Reading antibody variants against ketohydroxyglutarate aldolase

The target is bacterial ketohydroxyglutarate aldolase, possibly a single domain of it: MVNINITVDPEHVSTVADVADALRARGMQVEQVLQMGFITGSAPDDSLPALKSVHGVQSVDEDRGYRLPPPAADIQ

The starting antibody Fv, with its heavy (H:) and light (L:) chains each numbered sequentially: VH: QVQLVQSGAEVKKPGASVKVSCKAFGYTFTDSFIHWVRQAPGQGLEWVGYIIPEDGDTNYAQKFQGRVTMTRDTSISTAYMELSRLRSDDTAVYYCARKEIAELYYDIWGQGTMVTVSS VL: DIQMTQSPSSVSASVGDRVTIACRASESVNNFLNWYQQRPGKAPQLLIYAASSLYSGVPSRFSGSGSGTDFTLTINSLQPEDFATYYCQQLFDSPKTFGGGTKLEIK

Modelled complex:
């Protein structure tokens, strides 16, 4: 399992719950569905290409490189 | 119709390298993963790693890190696994197996390639 | 690494018997657990995926159950072609580890 961040494309932010359900169906353990169209969680490393193909997903990013805490995010 | 065909058996001396090929037929090579699994004589299955043919990304078991290199040539639908600094306990049958992007299983396996390492 | 332990390591049975094979993970793998059959001199063949889903073309006498850490493969009414070695594999984490195998032999 790797920690991942999903960015939902702007056109699907209002249907983010449907995107999350599709991600779960492809093996993602969804932890948070955040406002502004971000979904966090984990998945098997070889499931990431399948998650990228989910309708409404703009990007899938691995959460790595956390030796130093990041600055507070610019979230509205 | 859908199959993976591997290169022939190899006999190597300790310290040499071996490169095994795995050619895909009957499906779109870049729509899947190729995983490599080995089996020493009379032993169980051991996962070596995978390659993603579309972009060439790899993941290796830690025990092979630094000795294994997986590559592919998408123009001939072929994956490769190279193992360097061979030792006698690398003697095994090496399998390639397909995992479709949307699935979490190996549905098609190559026939296996026997690699024998002996002095 | 997630260790997969199969039991028994071998079992003797007769045609028509019901056989169960256990697979235990050192930590939860949810349902990311597959079963393979391997005949001597042949590549493994997929039987069960996602713990309990029967792969296309596999006889219905094969079934899988379990989730988390404990999994079972069951063969109902054993046939002559079922004498082989069986492996579980987790696909939850890399390395995608296999169990040690269970050899099913004719009694």
């Amino acid at each position: 399992m790797v920690n991942i961040n999903i960015t939902v494309d702007p056109e699907h932010v209002s249907t983010v719950a449907d995107v999350a359900d599709a991600l779960r169906a492809r093996g993602m353990q969804v932890e948070q569905v955040l406002q502004m169209g971000f979904i966090t969680g984990s998945a098997p490393d070889d499931s990431l290409p399948a998650l990228k193909s989910v309708h409404g997903v703009q990007s899938v990013d691995e959460d790595r490189g956390y030796r130093l805490p990041p600055p507070a995010a610019d979230i509205q | 119709q859908v199959q993976l065909v591997q290169s022939g058996a190899e006999v190597k001396k300790p310290g040499a390298s071996v490169k095994v090929s795995c050619k895909a037929f009957g499906y779109t090579f870049t729509d899947s993963f190729i995983h490599w699994v080995r089996q020493a004589p009379g032993q169980g299955l051991e996962w070596v790693g995978y390659i993603i043919p579309e972009d060439g990304d790899t993941n290796y078991a830690q025990k092979f890190q630094g000795r294994v290199t997986m590559t592919r040539d998408t123009s001939i639908s072929t994956a490769y696994m190279e193992l360097s600094r061979l030792r006698s306990d690398d003697t095994a049958v090496y399998y390639c197996a397909r995992k479709e992007i949307a699935e979490l299983y190996y549905d098609i396996w190559g026939q296996g390639t026997m690699v024998t390492v002996s002095s | 690494d997630i260790q997969m332990t199969q039991s028994p390591s071998s079992v003797s049975a007769s045609v028509g018997d019901r056989v169960t094979i256990a697979c235990r993970a050192s930590e939860s793998v949810n349902n990311f657990l597959n079963w393979y059959q391997q005949r001597p001199g042949k590549a493994p063949q997929l039987l069960i995926y996602a713990a309990s889903s029967l792969y296309s073309g596999v006889p219905s006498r094969f079934s899988g159950s379990g989730s988390g850490t404990d999994f079972t493969l069951t063969i109902n009414s054993l046939q002559p072609e079922d004498f082989a070695t069986y492996y579980c594999q987790q696909l939850f984490d890399s390395p995608k580890t296999f169990g040690g195998g269970t050899k099913l032999e004719i009694k």

All the structures and outcomes here are computed predictions, and none comes from an experiment.

Is H:Lys99Gln a predicted upgrade over the starting design for binding?

Prediction: No, it's a downgrade. H:Lys99, in CDR-H3, lies against target Asp46 and hydrogen-bonds to its backbone. Glutamine can also donate a hydrogen bond, but it is shorter and uncharged, which probably suits this acidic spot less well. The variant has no reliable modelled pose, so its contacts are unknown.

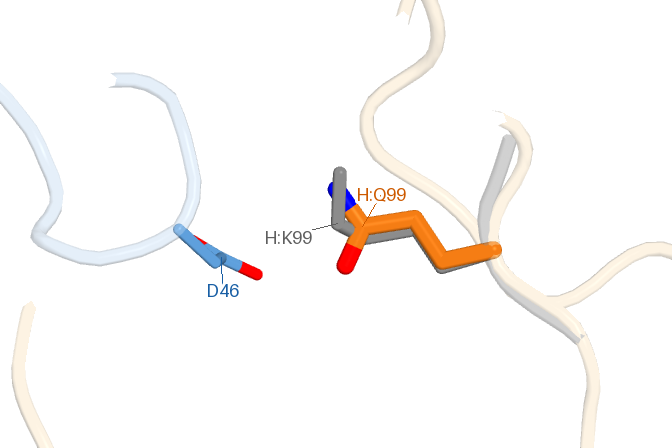
H:Lys99Gln near target Asp46, overlaid on the earlier pose, with the old side chain gray, the new one orange and target residues blue. Each close-up shows one of several predicted models, with close polar atoms joined by dashes; the text counts only contacts that most of the models share.

Would H:Ala102Gly with L:Leu91Asp tighten or loosen the modelled grip on the target?

Prediction: Loosen it. H:Ala102 in CDR-H3 only grazes target Ala50, and L:Leu91 in CDR-L3 grazes target Pro44 and Asp46. The variant cannot be placed with confidence. An aspartate might repel target Asp46, and glycine might make CDR-H3 too flexible, but the two effects cannot be separated.

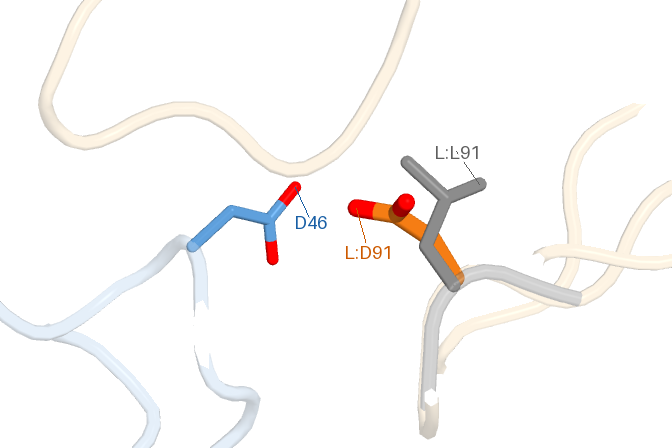
L:Leu91Asp beside target Asp46, overlaid on the earlier pose.

Are H:Phe33Asn and H:Lys99His together expected to increase the binder's affinity?

Prediction: No; a decrease is expected. The ring of H:Phe33, in CDR-H1, rests on target Asp46 and Pro49, while H:Lys99 bonds to the backbone of that aspartate. No dependable pose emerges for the variant. Asparagine offers less nonpolar surface, and histidine lacks lysine's reach and steady charge, so either could be responsible.

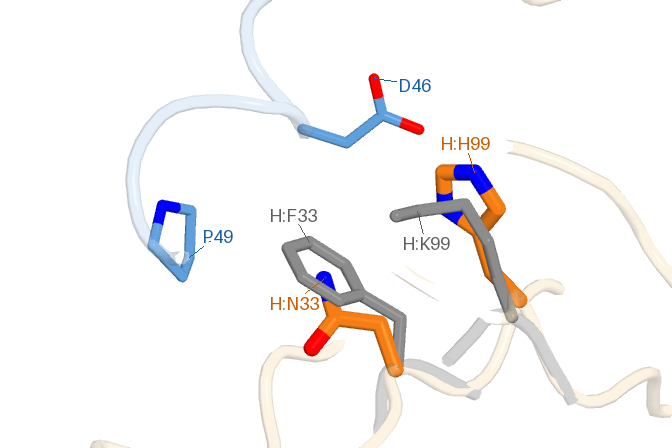
H:Phe33Asn and H:Lys99His with target Asp46 and Pro49, overlaid on the earlier pose.

Is L:Asp93Tyr an upgrade over the running best for predicted binding?

Prediction: No, it's a downgrade. L:Asp93 in CDR-L3 hydrogen-bonds to the backbone of target Met1. A bulky tyrosine probably cannot reproduce that short polar link, though the variant's placement is too uncertain to confirm this.

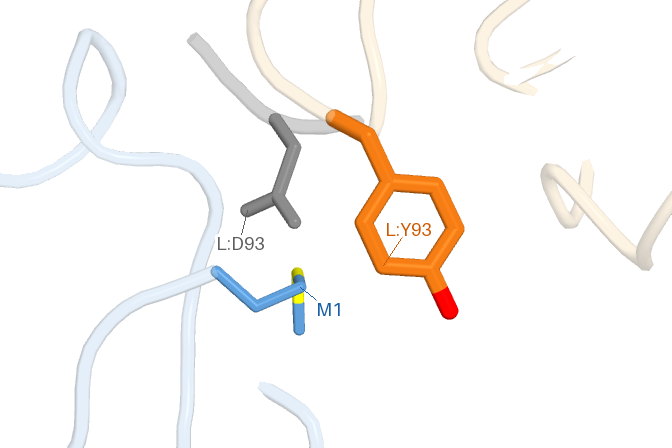
L:Asp93Tyr next to target Met1.

Would L:Asn30Ser with L:Lys96Gly tighten or loosen the predicted grip?

Prediction: Loosen it. L:Asn30 in CDR-L1 just brushes target Gln29, whereas L:Lys96 in CDR-L3 forms salt bridges with target Asp45 and Asp46. Glycine cannot pair with those charges. That is the likelier cause, although the mutations come together and the new contacts are unresolved.

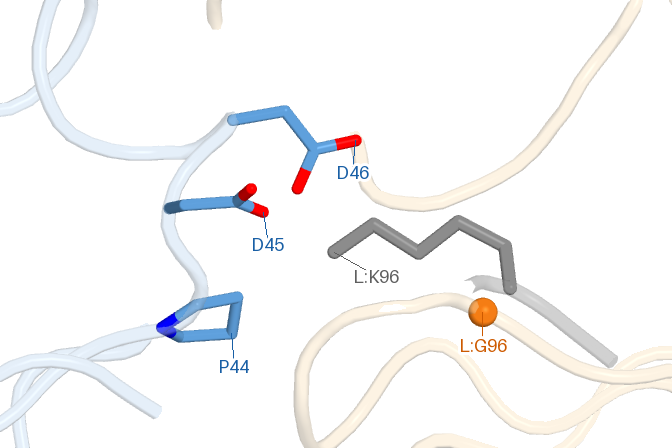
L:Lys96Gly with target Pro44, Asp45 and Asp46, overlaid on the earlier pose.

Are H:Ile101Arg and L:Asn30Gln expected to increase affinity for the target?

Prediction: No; a decrease is expected. H:Ile101 in CDR-H3 covers target Pro49 and Ala50, a small nonpolar patch on a helix. A charged arginine may be a poor match there, while glutamine lengthens a side chain that hardly reaches target Gln29. The variant's pose is uncertain, and neither mutation can be singled out.

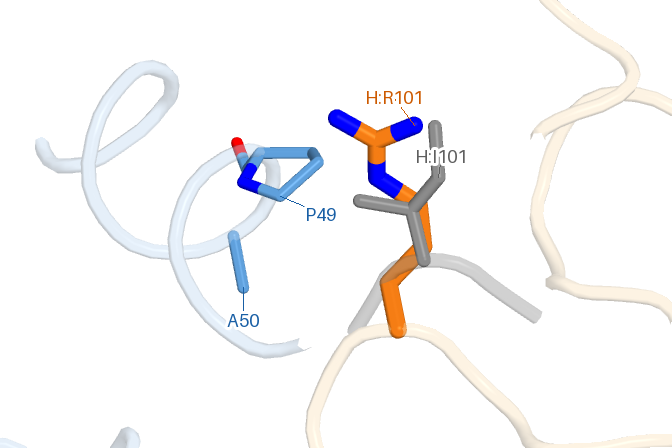
H:Ile101Arg beside target Pro49 and Ala50.

Is L:Ser94Gly a predicted upgrade over the running best?

Prediction: No, it's a downgrade. L:Ser94 in CDR-L3 hydrogen-bonds to target Asp45, and the variant yields no trustworthy pose. Glycine removes the hydroxyl and frees the backbone, so it may cost both the bond and some of the loop's shape.

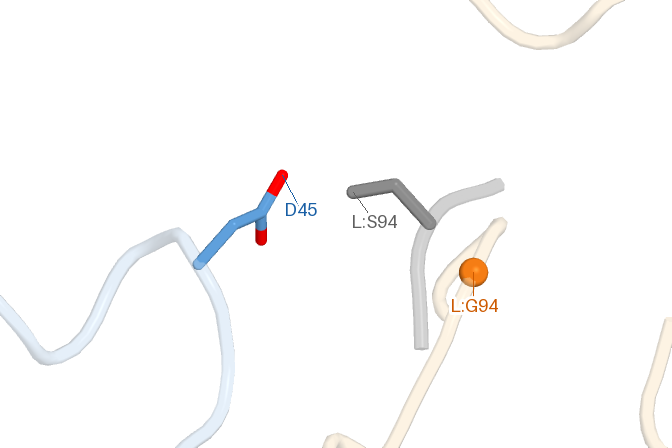
L:Ser94Gly next to target Asp45.

Would L:Phe92Leu tighten or loosen the modelled grip?

Prediction: Loosen it. L:Phe92 in CDR-L3 lies against target Met1, and the two share a backbone-to-backbone hydrogen bond. Leucine is still nonpolar but replaces the flat ring with a branched shape that may fit less well. Without a reliable pose, the cause stays open.

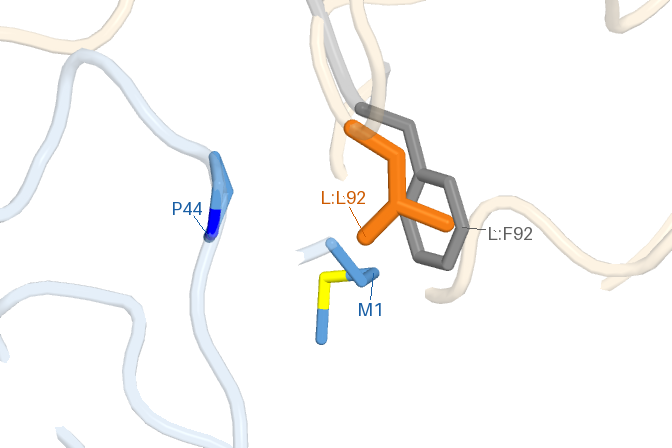
L:Phe92Leu with target Met1 and Pro44.

Is L:Phe92Ser expected to increase the affinity of the binder for the target?

Prediction: Yes, a large increase is expected. Serine gives up the ring's packing against target Met1 but keeps the backbone hydrogen bond, which needs no particular side chain. No new contact explains the gain. One possibility is that a small residue lets CDR-L3 settle against the target's N-terminus more easily than phenylalanine or leucine does. This variant becomes the running best, and L:Ser92 is carried forward.

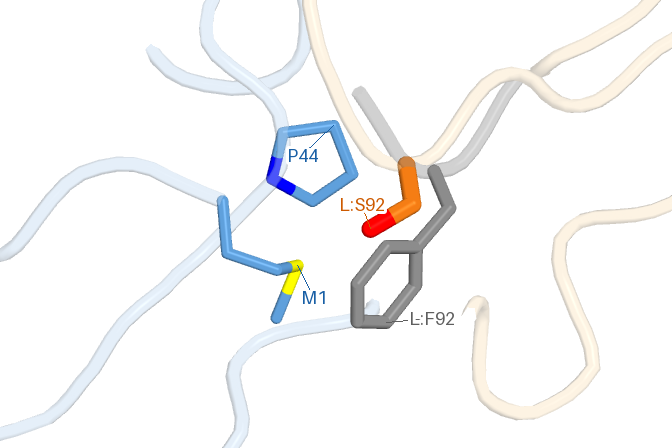
L:Phe92Ser with target Met1 and Pro44.

Is H:Asn59Ser with L:Asp93Ile an upgrade for predicted binding?

Prediction: No, it's a downgrade. H:Asn59 in CDR-H2 hydrogen-bonds to target Asp45, which the shorter serine scarcely reaches. Isoleucine at L:93 trades the bond to the target Met1 backbone for packing against target Asp45. Nearby, L:Ser92 gains a hydrogen bond to the Met1 backbone and the L:Ser94 backbone gains one to Asp45, while H:Tyr50 stops packing against Asp45. The new contacts apparently do not make up for the lost ones.

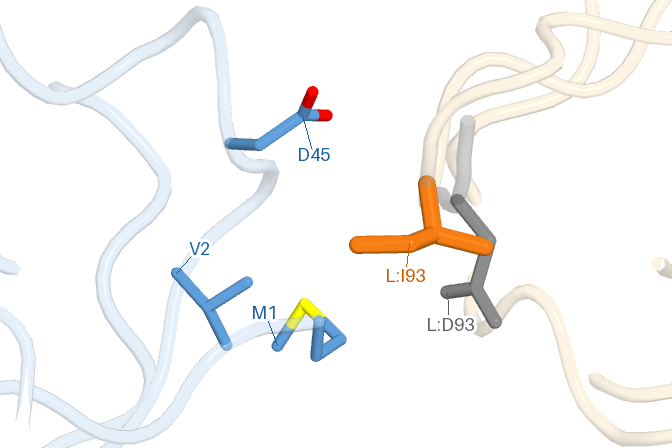
L:Asp93Ile with target Met1, Val2 and Asp45, with the previous binder overlaid on the new pose.

Would H:Ile52Tyr tighten or loosen the predicted grip on the target?

Prediction: Tighten it. H:Ile52 in CDR-H2 makes no consistent contact with the target, whereas tyrosine reaches target Pro49. Aromatic rings tend to sit well against proline, so the added packing probably helps. H:His35 also gains a hydrogen bond to target Asp46. H:Tyr52 joins L:Ser92 in the running best.

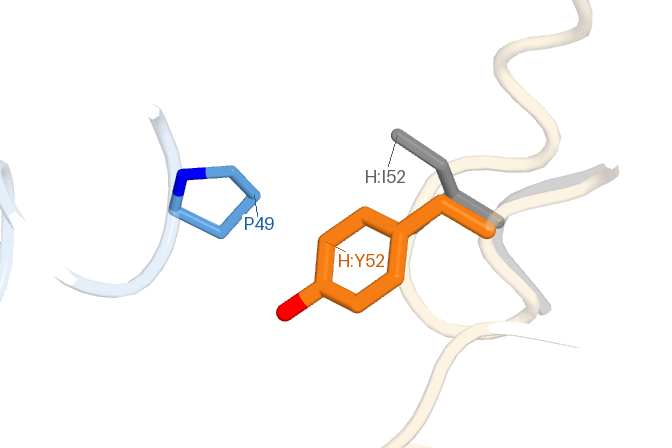
H:Ile52Tyr beside target Pro49.

Are L:Phe32Glu and L:Ser94Gly together expected to increase affinity?

Prediction: No; a large decrease is expected. L:Phe32 in CDR-L1 nestles among target Met1, Gly27 and Pro44, and L:Ser94 bonds to target Asp45. The variant finds no convincing placement. L:Ser94Gly is already unfavorable alone in the starting design, and putting a charge into the ring's largely nonpolar surroundings probably adds to the cost.

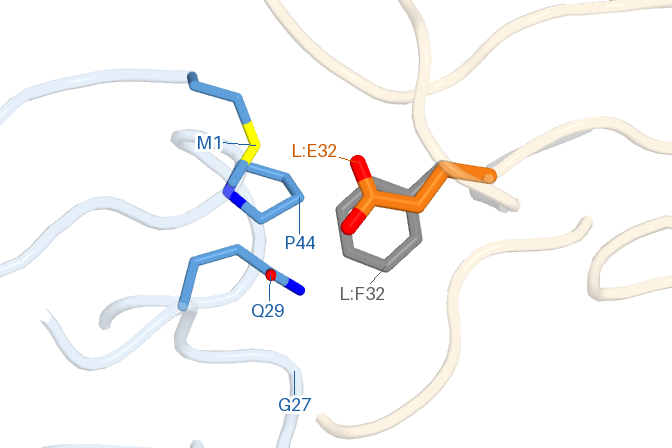
L:Phe32Glu with target Met1, Gly27, Gln29 and Pro44, overlaid on the earlier pose.

Is H:Tyr50Leu with H:Ile101Met a predicted upgrade over the running best?

Prediction: No, it's a downgrade. H:Tyr50 in CDR-H2 hydrogen-bonds to target Asp45 and lies against both Asp45 and Asp46. Leucine has no hydroxyl and only skims the pair. Methionine at H:101 still covers target Pro49 and Ala50, so losing the tyrosine is the likelier cause, though it is not tested alone.

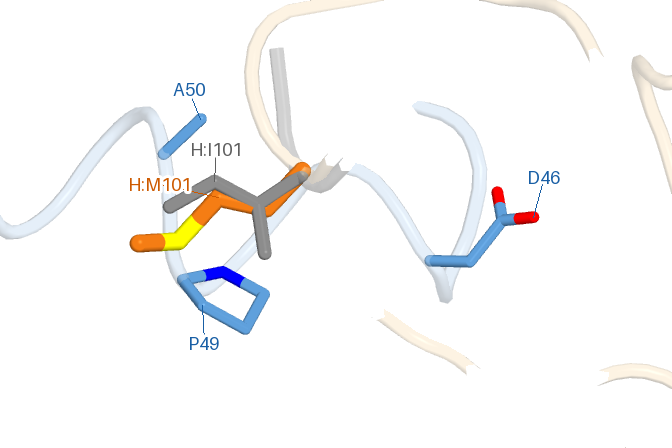
H:Ile101Met with target Asp46, Pro49 and Ala50.

Would L:Ser92Ala tighten or loosen the modelled grip?

Prediction: Neither, likely. In the current running best, L:Ser92 both rests against target Met1 and shares the backbone hydrogen bond with it, and alanine does the same. This suggests that small size matters more here than the hydroxyl. The running best keeps its serine.

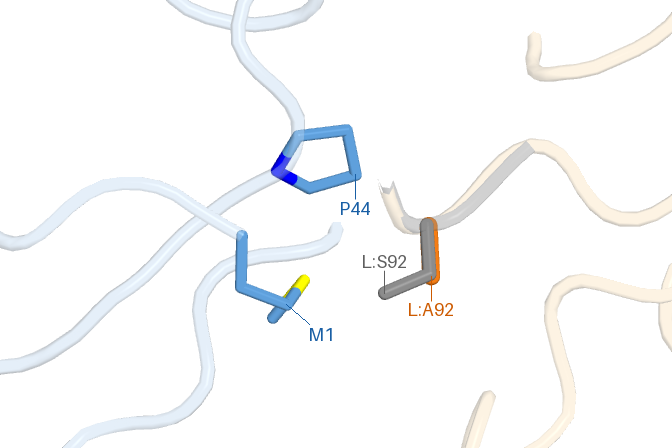
L:Ser92Ala with target Met1 and Pro44.

Are H:Leu104Trp and L:Lys96Arg expected to increase the binder's affinity?

Prediction: No; a decrease is expected. H:Leu104 in CDR-H3 sits against target Pro44, while tryptophan meets target Arg26 instead. Arginine at L:96 keeps the salt bridges to target Asp45 and Asp46, but L:Ser94 loses its hydrogen bond to Asp45. Either larger side chain could be disturbing the fit around this target loop, even with the charge preserved.

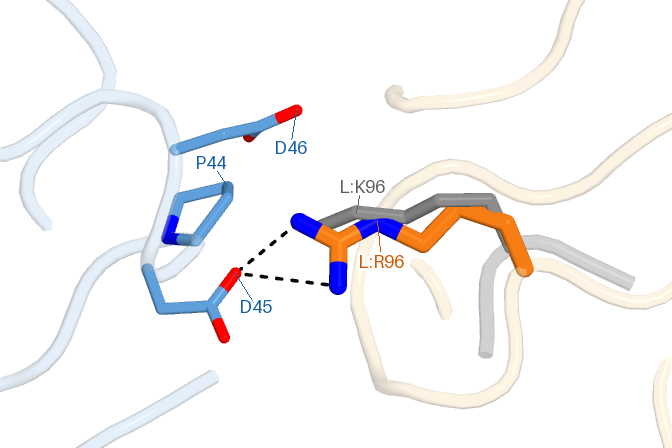
L:Lys96Arg with target Pro44, Asp45 and Asp46.

Is H:Ala102Asp with L:Ser92Phe an upgrade for predicted binding?

Prediction: No, it's a downgrade. Aspartate at H:102, like alanine, only brushes target Arg26 and Ala50. Phenylalanine at L:92 keeps the packing and backbone bond with target Met1, and L:Asn30 even gains a hydrogen bond to target Gln29. These contacts do not explain the decline. It agrees with the earlier preference for a small residue at L:92, although the aspartate may contribute.

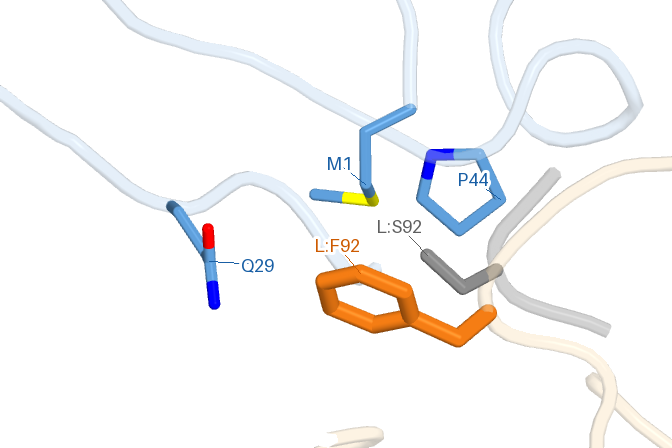
L:Ser92Phe with target Met1, Gln29 and Pro44.

Would L:Asn30Tyr with L:Leu91Ser tighten or loosen the predicted grip?

Prediction: Tighten it. L:Asn30 only grazes target Met1 and Gln29, whereas the broad tyrosine ring lies against both. At L:91, serine makes the same glancing contact with target Pro44 as leucine. The added packing is the more visible explanation, but neither mutation is tested alone. Both are carried into the running best.

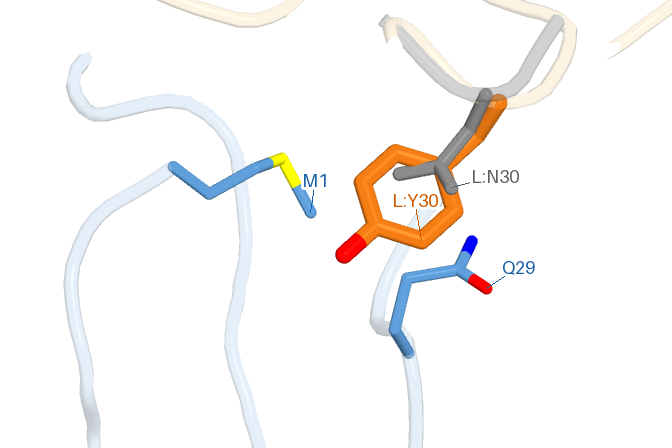
L:Asn30Tyr with target Met1 and Gln29.

The best design overall carries H:Ile52Tyr, L:Asn30Tyr, L:Leu91Ser and L:Phe92Ser. It is predicted to bind far better than the starting design, and its interface is modelled with confidence.

Its sequence is: VH: QVQLVQSGAEVKKPGASVKVSCKAFGYTFTDSFIHWVRQAPGQGLEWVGYIYPEDGDTNYAQKFQGRVTMTRDTSISTAYMELSRLRSDDTAVYYCARKEIAELYYDIWGQGTMVTVSS VL: DIQMTQSPSSVSASVGDRVTIACRASESVYNFLNWYQQRPGKAPQLLIYAASSLYSGVPSRFSGSGSGTDFTLTINSLQPEDFATYYCQQSSDSPKTFGGGTKLEIK

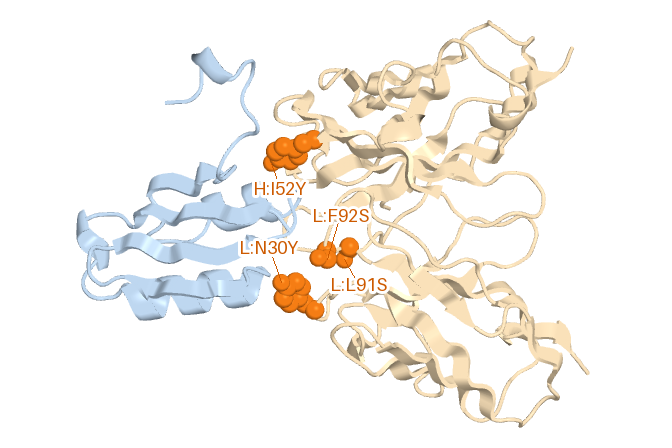
The whole final complex, with the target pale blue, the binder pale orange and the side chains that differ from the start as orange spheres.

The predictions favor a binder that surrounds target Asp45 and Asp46 with positive charge and hydrogen bonds. L:Lys96 forms salt bridges with both, and H:Lys99 pairs with Asp46 and bonds to its backbone. H:Tyr50, H:Asn59 and L:Ser94 supply hydrogen bonds to Asp45, and H:His35 supplies one to Asp46.

On either side of this acidic pair, they favor aromatic and other nonpolar side chains. H:Phe33, H:Tyr52 and H:Ile101 cover target Pro49, while L:Phe32 and H:Leu104 meet target Pro44. Around target Met1, the favored arrangement is a small serine or alanine at L:92 making the backbone bond, aspartate at L:93 making another hydrogen bond, and packing from L:Phe32 and L:Tyr30, the latter tested only alongside L:Ser91.

The predictions disfavor removing the charge at H:99 or the hydroxyl at L:94, and placing bulky residues at L:92 or L:93. Variants with paired mutations also argue, less directly, against replacing L:Lys96, losing the rings at H:33, H:50 or L:32, and introducing charges at H:101, L:32 or L:91.